A binder for this site has to combine two kinds of chemistry. The target, tRNA 2-thiouridine synthesizing protein A from Actinomycetes, presents helices and loops in which nonpolar side chains lie beside charged and polar ones. Covering the first kind is favorable, but burying the second is costly unless new partners replace the displaced water.

Target sequence: MSPVVLDGGDRRCVLLLIELRKLTTTLPGGAVVHLIATDPAAPIDLPAWCHLTGHEYLGPVDGHDRPAYGVRVTAGATVTRADRPWHRSDV

Starting nanobody (VHH): QVQLVESGGGLVQAGGSLRLSCAVSGRTSSDNAMGWFRQAPGKEREFVATIFVIDGFTLYADSVKGRFTISRDTAKNMVFLQMNSLKIEDTALYYCAVLDLEYPGSFLSDGFADYWGQGTQVTVSS

In silico complex, binder last:
């Protein structure tokens, strides 16, 4: 399955995690996202967010003109709140 | 309110080791992270390491990975940073920090932790 590219540009990572939440809720388990992000927080925020949600952090990925990081979607991962990327939506 | 007091800084030769301590007083929840940041003169504060309170999950900045270890003593409510193989570029004021949120993920996303210490100076000489 080809990776889905999310171009985060120069936006701060908190905004990118809101978009990543939206994207990952539309994708099946096993899907790979390549998040393009220049925010130096990305390589810290992404593994932390993946730990929080249960998605798999794949680390930096090649094939893009800017820094990019891989995330593999986990079926049944915890969804964060729409406007609060560090807060889980509990049941 | 939470109070943080760092200690253990000092002058050390390159290749040497130091252990920083952070005494945490006041109430914290199981849904926070504790960490270390550092700031060299004229530079922005940068992330060093974090440990999640709920499960002990740790993350490190690439520049310190393999050389620094963060740990906790829950009985004494302390956080430590063991710094080995120190380099001149590790010279900085080191801050202990607590993010007291339900699911703290990163101190870097918004540039804020809820509580910061006063810092302890680490100076690495050649």
């Amino acid at each position: 399955m080809s990776p889905v590219v999310l171009d985060g540009g120069d936006r701060r990572c908190v905004l990118l995690l809101i978009e990543l939440r939206k994207l990952t809720t539309t994708l099946p388990g096993g899907a790979v996202v390549h998040l393009i992000a220049t925010d130096p927080a990305a390589p810290i925020d992404l593994p932390a967010w993946c730990h929080l949600t249960g998605h798999e952090y794949l680390g930096p990925v090649d094939g893009h003109d800017r820094p990019a990081y891989g995330v593999r979607v986990t079926a049944g991962a915890t969804v964060t709140r729409a406007d609060r990327p560090w807060h889980r939506s509990d049941v | 309110q939470v109070q943080l007091v760092e200690s253990g800084g000092g002058l050390v030769q390159a290749g040497g080791s130091l252990r920083l301590s952070c005494a945490v007083s006041g109430r914290t929840s199981s849904d926070n992270a504790m960490g270390w940041f550092r700031q060299a003169p004229g530079k922005e504060r940068e992330f060093v390491a974090t440990i999640f309170v709920i499960d002990g999950f740790t993350l490190y900045a690439d520049s310190v990975k393999g050389r620094f270890t963060i740990s906790r003593d829950t009985a004494k409510n302390m956080v430590f940073l063991q710094m080995n193989s120190l380099k001149i570029e590790d010279t900085a004021l080191y801050y202990c920090a607590v993010l007291d949120l339900e699911y703290p993920g990163s101190f870097l996303s918004d540039g804020f932790a809820d509580y910061w210490g006063q810092g302890t100076q680490v100076t690495v000489s050649s």

Numbering is sequential along each chain and follows no antibody scheme. Every structure and outcome here is predicted, with no input from binding measurements.

At the start, the binder's CDR2 loop meets a target helix: F52 and F57 rest against target H51, D55 hydrogen-bonds to it, and L59 covers target P47 and A48. In CDR3, S106 and S109 hydrogen-bond to target D45, L108 touches target A41 and I44, and D110 forms a salt bridge with target R12. Framework residue F47 also lies against target I44. Each candidate is made from the best design so far and compared with it.

## Candidate 1: positions 55 and 108

What does D55S/L108Y do, shortening a CDR2 side chain and adding a ring to CDR3?

Prediction: The score is about level, and the starting design stays. Binder S55 retains the hydrogen bond to target H51. The pose shifts, however: Y108 lies against target W86, whereas leucine touched A41 and I44, and binder S106 loses its bond to target D45.

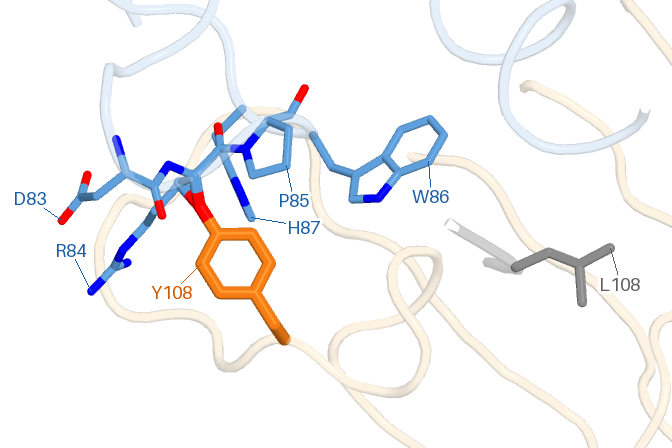
L108Y near target R84, P85, W86 and H87, with the old binder laid onto the new pose; the old side chain is gray, the new one orange and target residues blue. The close-ups each come from a single predicted structure, whose polar contacts are dashed; some don't hold up in repeat predictions, and the text doesn't count them.

## Candidate 2: position 108

How does L108Y fare alone?

Prediction: It is superior by the score and is carried forward. The binder's side chain trades target A41 and I44 for P40 and A41. A flat ring stacks well on proline, which may explain the gain. The comparison with candidate 1 suggests that D55S offsets this benefit.

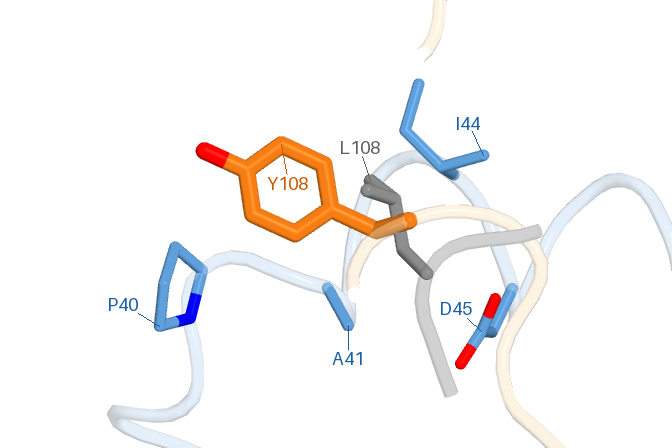
L108Y beside target P40, A41, I44 and D45.

## Candidate 3: position 107

What happens when F107E puts a carboxylate in place of a CDR3 ring?

Prediction: The mutation is expected to hurt badly, and no reliable pose emerges. Binder F107 spans target I44, A48 and W86 while its backbone hydrogen-bonds to target D45. Glutamate probably suits neither these nonpolar neighbors nor the nearby acid.

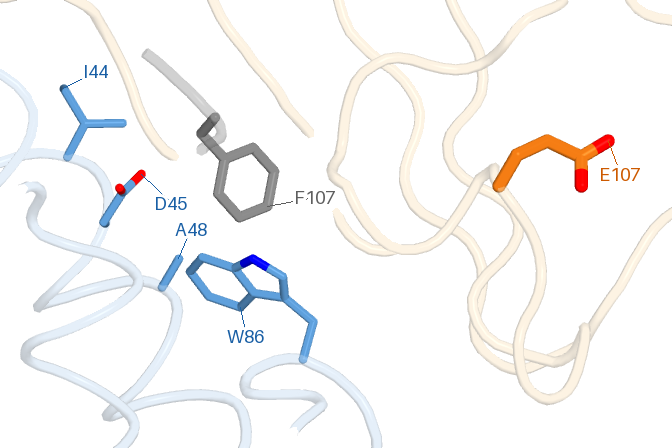
F107E laid onto the earlier design's pose, with target I44, D45, A48 and W86.

## Candidate 4: positions 57 and 59

What follows when F57S/L59Q makes two CDR2 side chains polar?

Prediction: This candidate is far inferior by the score, and its placement is uncertain. Binder F57 had covered target H51, and L59 target P47 and A48. Losing nonpolar cover over this helix is a plausible cause, though the two mutations cannot be separated.

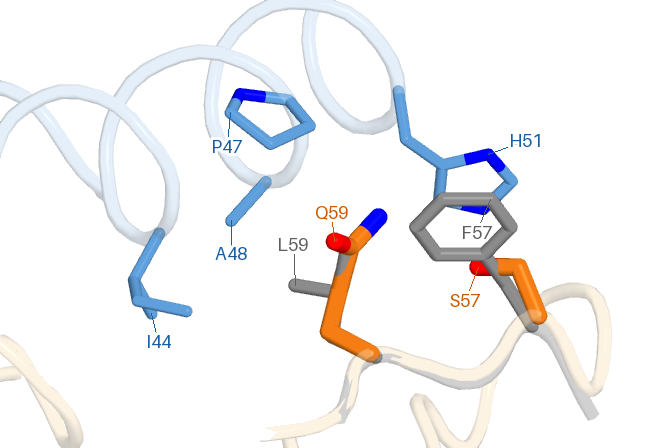
F57S/L59Q laid onto the earlier design's pose, with target I44, P47, A48 and H51.

## Candidate 5: positions 101 and 102

How does L101M/E102R, with a flexible side chain and a reversed charge, affect CDR3?

Prediction: The pair is expected to help and joins L108Y in the best design so far. Binder L101 only grazed target W86 and H87, whereas M101 settles against W86. R102 lies on target H87, as glutamate did, while binder F107 loses touch with target I44. Methionine's affinity for aromatic rings could contribute, but neither mutation is tried singly.

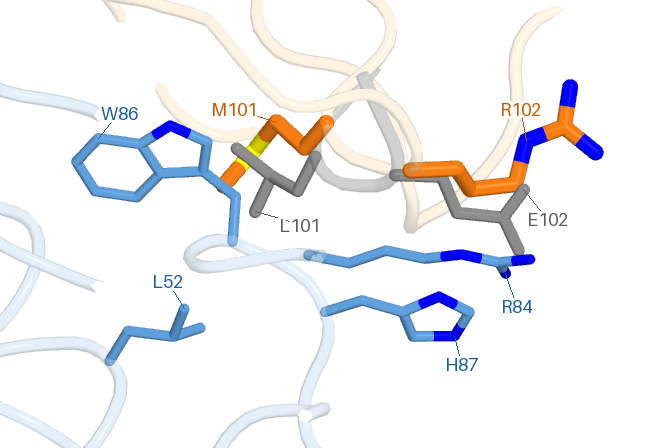
L101M/E102R with target L52, R84, W86 and H87.

## Candidate 6: positions 105 and 106

What comes of enlarging two small CDR3 residues with G105D/S106F?

Prediction: A large loss is expected, with no dependable binding arrangement. The backbone of binder G105 had hydrogen-bonded to target W86, and S106 to target D45. Phenylalanine has no hydroxyl to offer that acid, and aspartate may crowd or repel it.

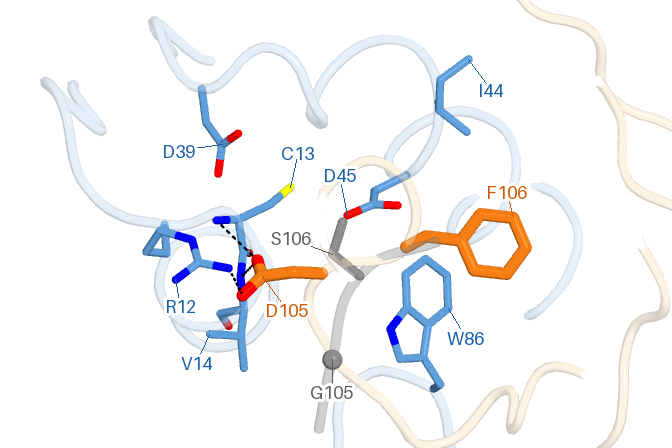
G105D/S106F with target R12, V14, D39, I44, D45 and W86.

## Candidate 7: positions 57 and 104

Where does F57V/P104K, which touches both CDR2 and CDR3, leave the design?

Prediction: It is far inferior by the score and has no clear pose. Binder F57 now covers target A48 and H51, while P104 just brushes target V14, D83 and P85. Valine has less reach than the ring, and losing proline could loosen CDR3, so either might be responsible.

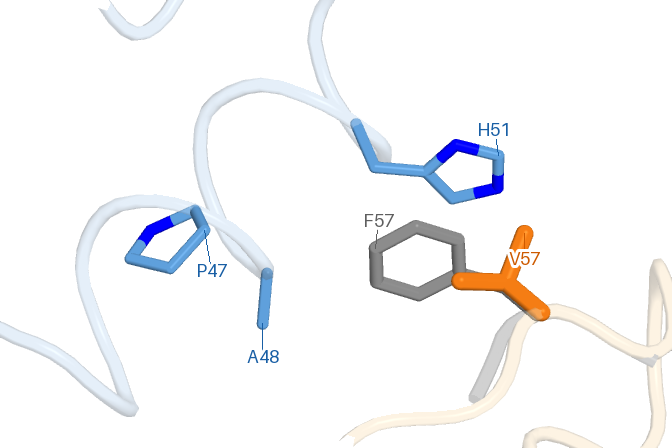
F57V laid onto the earlier design's pose, with target P47, A48 and H51.

## Candidate 8: position 105

What is the effect of G105M, which gives glycine a long side chain?

Prediction: It is expected to hurt greatly. Binder M105 gives up the backbone bond to target W86, instead touching target I44 and bonding to D45 through its backbone. Binder F107 loses target D45, A48 and W86, and binder R102 comes near the like charge of target R84. New contacts, from binder F52 to target L52 and binder P104 to target W86, do not compensate. Glycine seems to let the loop hold F107 in place.

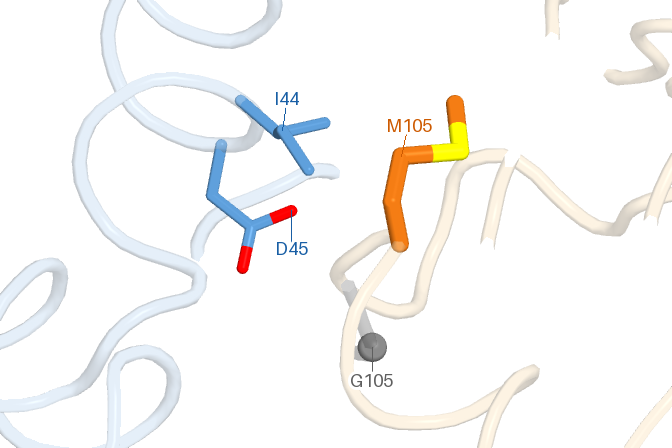
G105M with target I44 and D45, the old binder laid onto the new pose.

## Candidate 9: positions 57 and 112

How is the design affected when F57Y/F112Y adds a hydroxyl to each of two rings?

Prediction: The result is far inferior by the score, and the binder cannot be placed with confidence. Its F57 had rested on target A48 and H51, and its F112 on target W86. One or both sites may lack room or a polar partner for a hydroxyl.

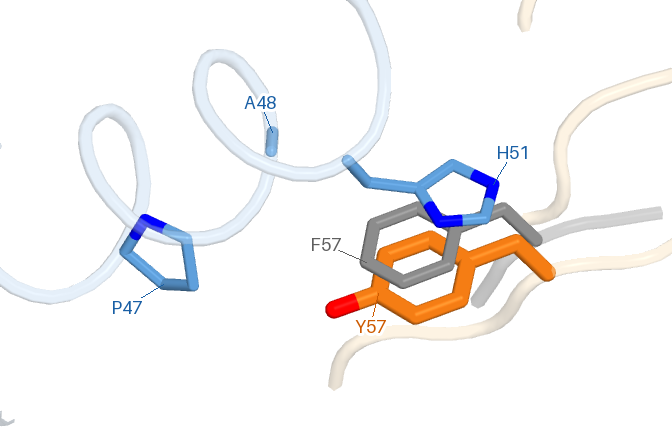
F57Y with target P47, A48 and H51.

## Candidate 10: positions 57 and 59

What about F57L/L59I, which changes shape while keeping both side chains nonpolar?

Prediction: This pair is expected to hurt severely, leaving the pose unresolved. Leucine lacks the flat face that binder F57 offers target A48 and H51, and isoleucine branches closer to the backbone than the L59 that touched A48. Together with candidate 4, this suggests that shape matters here as well as hydrophobicity.

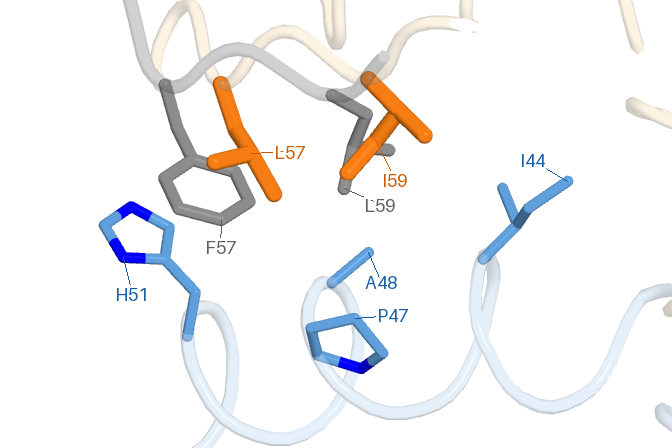
F57L/L59I with target I44, P47, A48 and H51.

## Candidate 11: position 103

What changes when Y103R swaps a CDR3 ring for a positive charge?

Prediction: The score hardly moves, and the mutation is not kept. Both side chains merely skim target W86, although binder F57 gains contact with target P47. Position 103 appears peripheral enough to accept quite different chemistry.

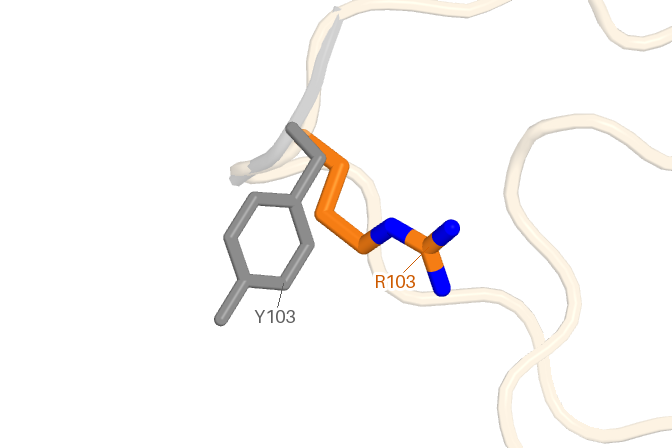
Y103R, with no target residue close enough to be drawn.

## Candidate 12: position 52

How does F52L, replacing a CDR2 ring with a branched chain, compare?

Prediction: It is inferior by the score. The binder's new leucine leaves target H51 for target L52, which binder M101 now also touches. These nonpolar contacts apparently do not make up for a ring against the histidine.

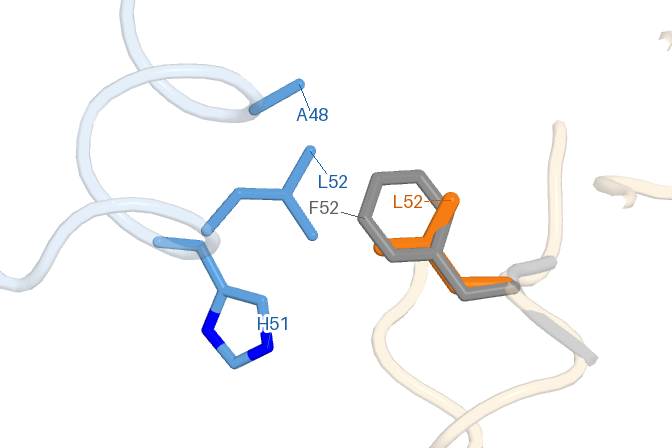
F52L with target A48, H51 and L52.

## Candidate 13: positions 55 and 57

What results from D55N/F57I, which neutralizes one CDR2 residue and reshapes another?

Prediction: The combination is expected to hurt substantially, and no trustworthy pose is found. Binder D55 had hydrogen-bonded to target H51, with F57 against target A48 and H51. Asparagine can still hydrogen-bond, so suspicion falls on the missing ring, though its effect is not isolated.

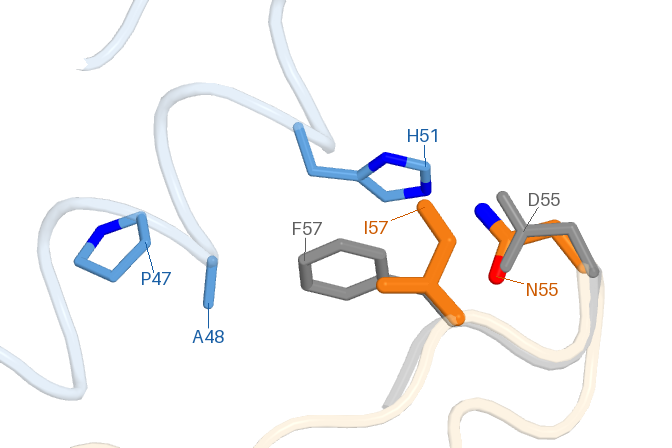
F57I/D55N laid onto the earlier design's pose, with target P47, A48 and H51.

## Candidate 14: positions 52 and 108

What happens when F52Y/Y108W enlarges two aromatic side chains?

Prediction: By the score it is far inferior, with no settled position on the target. Binder F52 had lain against target H51, and Y108 across target P40, A41 and I44. The added hydroxyl or the wider indole may fit poorly.

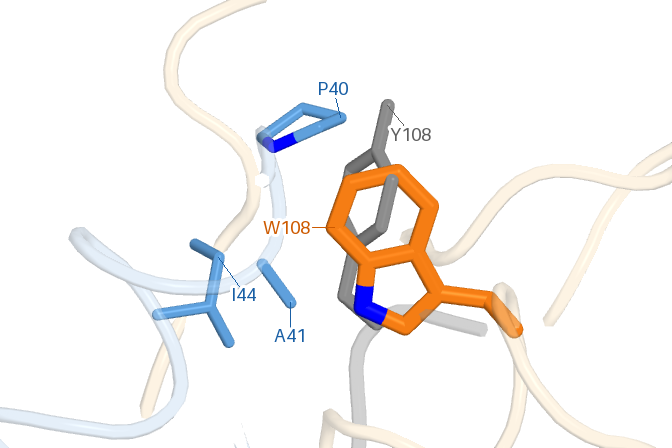
Y108W laid onto the earlier design's pose, with target P40, A41 and I44.

## Candidate 15: positions 57 and 105

How do two previously seen mutations behave together in F57L/G105M?

Prediction: They are expected to hurt heavily, and the docking is uncertain. The binder gives up its ring on target A48 and H51, along with the glycine bonded to target W86. G105M was already very damaging alone, so little can be learned about F57L.

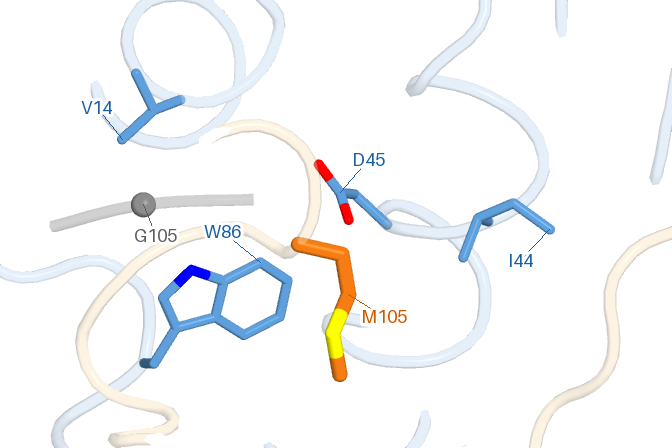
G105M laid onto the earlier design's pose, with target V14, I44, D45 and W86.

## Candidate 16: positions 59 and 101

What does L59A/M101L do, trimming one side chain and returning another to its starting identity?

Prediction: It proves far inferior by the score and yields no convincing pose. Binder L59 had touched target A48, and M101 target W86. Earlier designs docked with leucine at 101, which hints that shortening L59 matters, although those designs also had glutamate at 102.

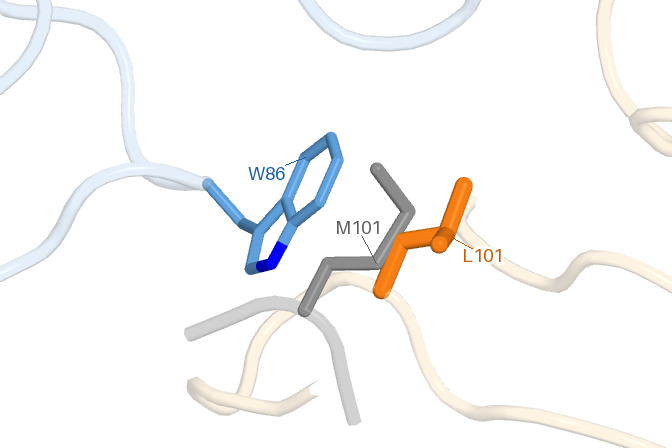
M101L beside target W86.

## Candidate 17: positions 102 and 108

What is the outcome when R102S/Y108N puts small polar residues at two CDR3 positions?

Prediction: The pair is expected to hurt a great deal. Binder S102 makes a backbone hydrogen bond to target H87, where arginine had packed. N108 keeps target I44 and adds a backbone bond to D45, but leaves P40 and A41 uncovered. Binder F112 loses target W86, while binder D31 gains a salt bridge to target R88. The new polar links seem a poor exchange for the lost packing.

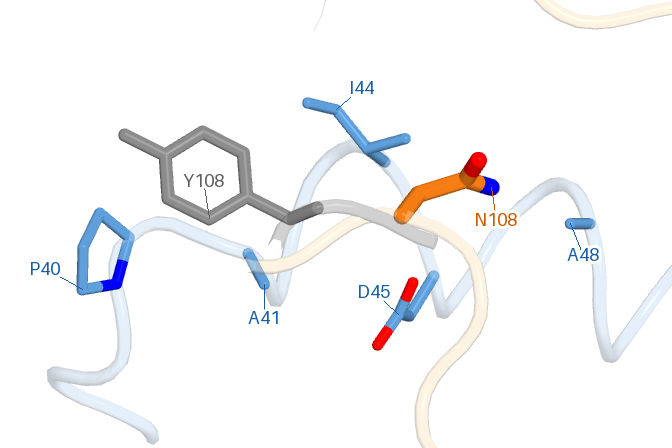
Y108N with target P40, A41, I44, D45 and A48.

## Candidate 18: positions 31 and 114

How does the design respond when D31N/D114N removes a negative charge from both CDR1 and CDR3?

Prediction: This candidate is superior by the score, and both mutations are kept. Neither binder aspartate had a steady contact with the target. N31 now lightly touches target H87 and V91, and N114 still has no lasting contact. A change in overall charge or loop conformation may contribute, but the contacts do not explain the gain.

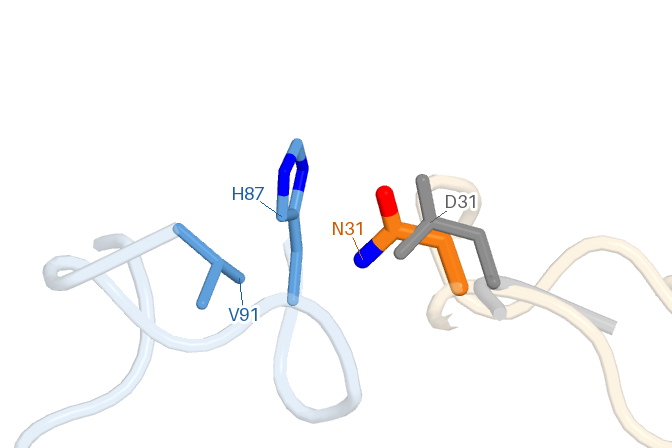
D31N near target H87 and V91.

## What this target wants

The best design overall is candidate 18, carrying D31N/L101M/E102R/L108Y/D114N. It is far superior to the start by the score, although its predicted interface is only moderately confident.

Final sequence: QVQLVESGGGLVQAGGSLRLSCAVSGRTSSNNAMGWFRQAPGKEREFVATIFVIDGFTLYADSVKGRFTISRDTAKNMVFLQMNSLKIEDTALYYCAVLDMRYPGSFYSDGFANYWGQGTQVTVSS

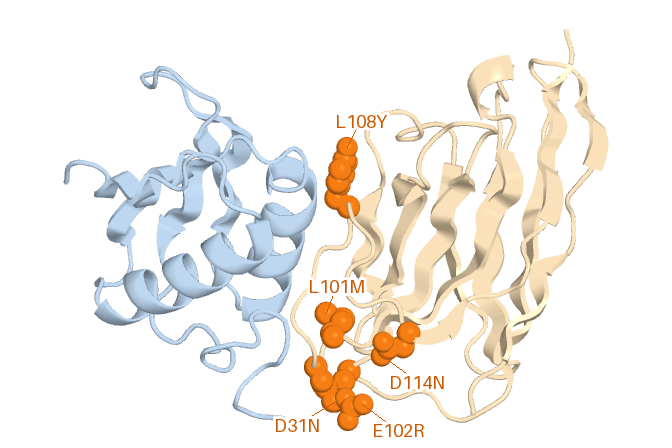
The whole final complex, with the target pale blue, the binder pale orange and side chains that differ from the start as orange spheres.

Along the target helix, the predictions favor phenylalanine at binder positions 52 and 57 around target H51, with D55 supplying a hydrogen bond. Binder L59 covers target A48, and framework F47 covers target I44. Every candidate that replaces F57 or L59 is far inferior, though each also carries a second mutation.

In CDR3, they favor glycine at 105, whose backbone bonds to target W86, and phenylalanine at 107, which spans target A48 and W86. Target D45 is satisfied by binder S106 and the F107 backbone. Tyrosine at 108 covers target P40, A41 and I44, and is the only mutation shown to help alone. Binder M101 and F112 add nonpolar contact with target W86, and M101 also reaches target L52. The backbones of binder M101 and R102 bond to target H87 and R84, respectively. The evidence for M101/R102, as for the neutral N31/N114, applies to the pair.

The predictions argue against charge at binder position 107, bulk at 105, loss of the CDR2 rings and trading broad packing for small polar groups. Even modest enlargements of the contacting rings fare poorly in the pairs tried, so the favored binder keeps closely fitted nonpolar side chains while giving target D45 and H51 their hydrogen bonds.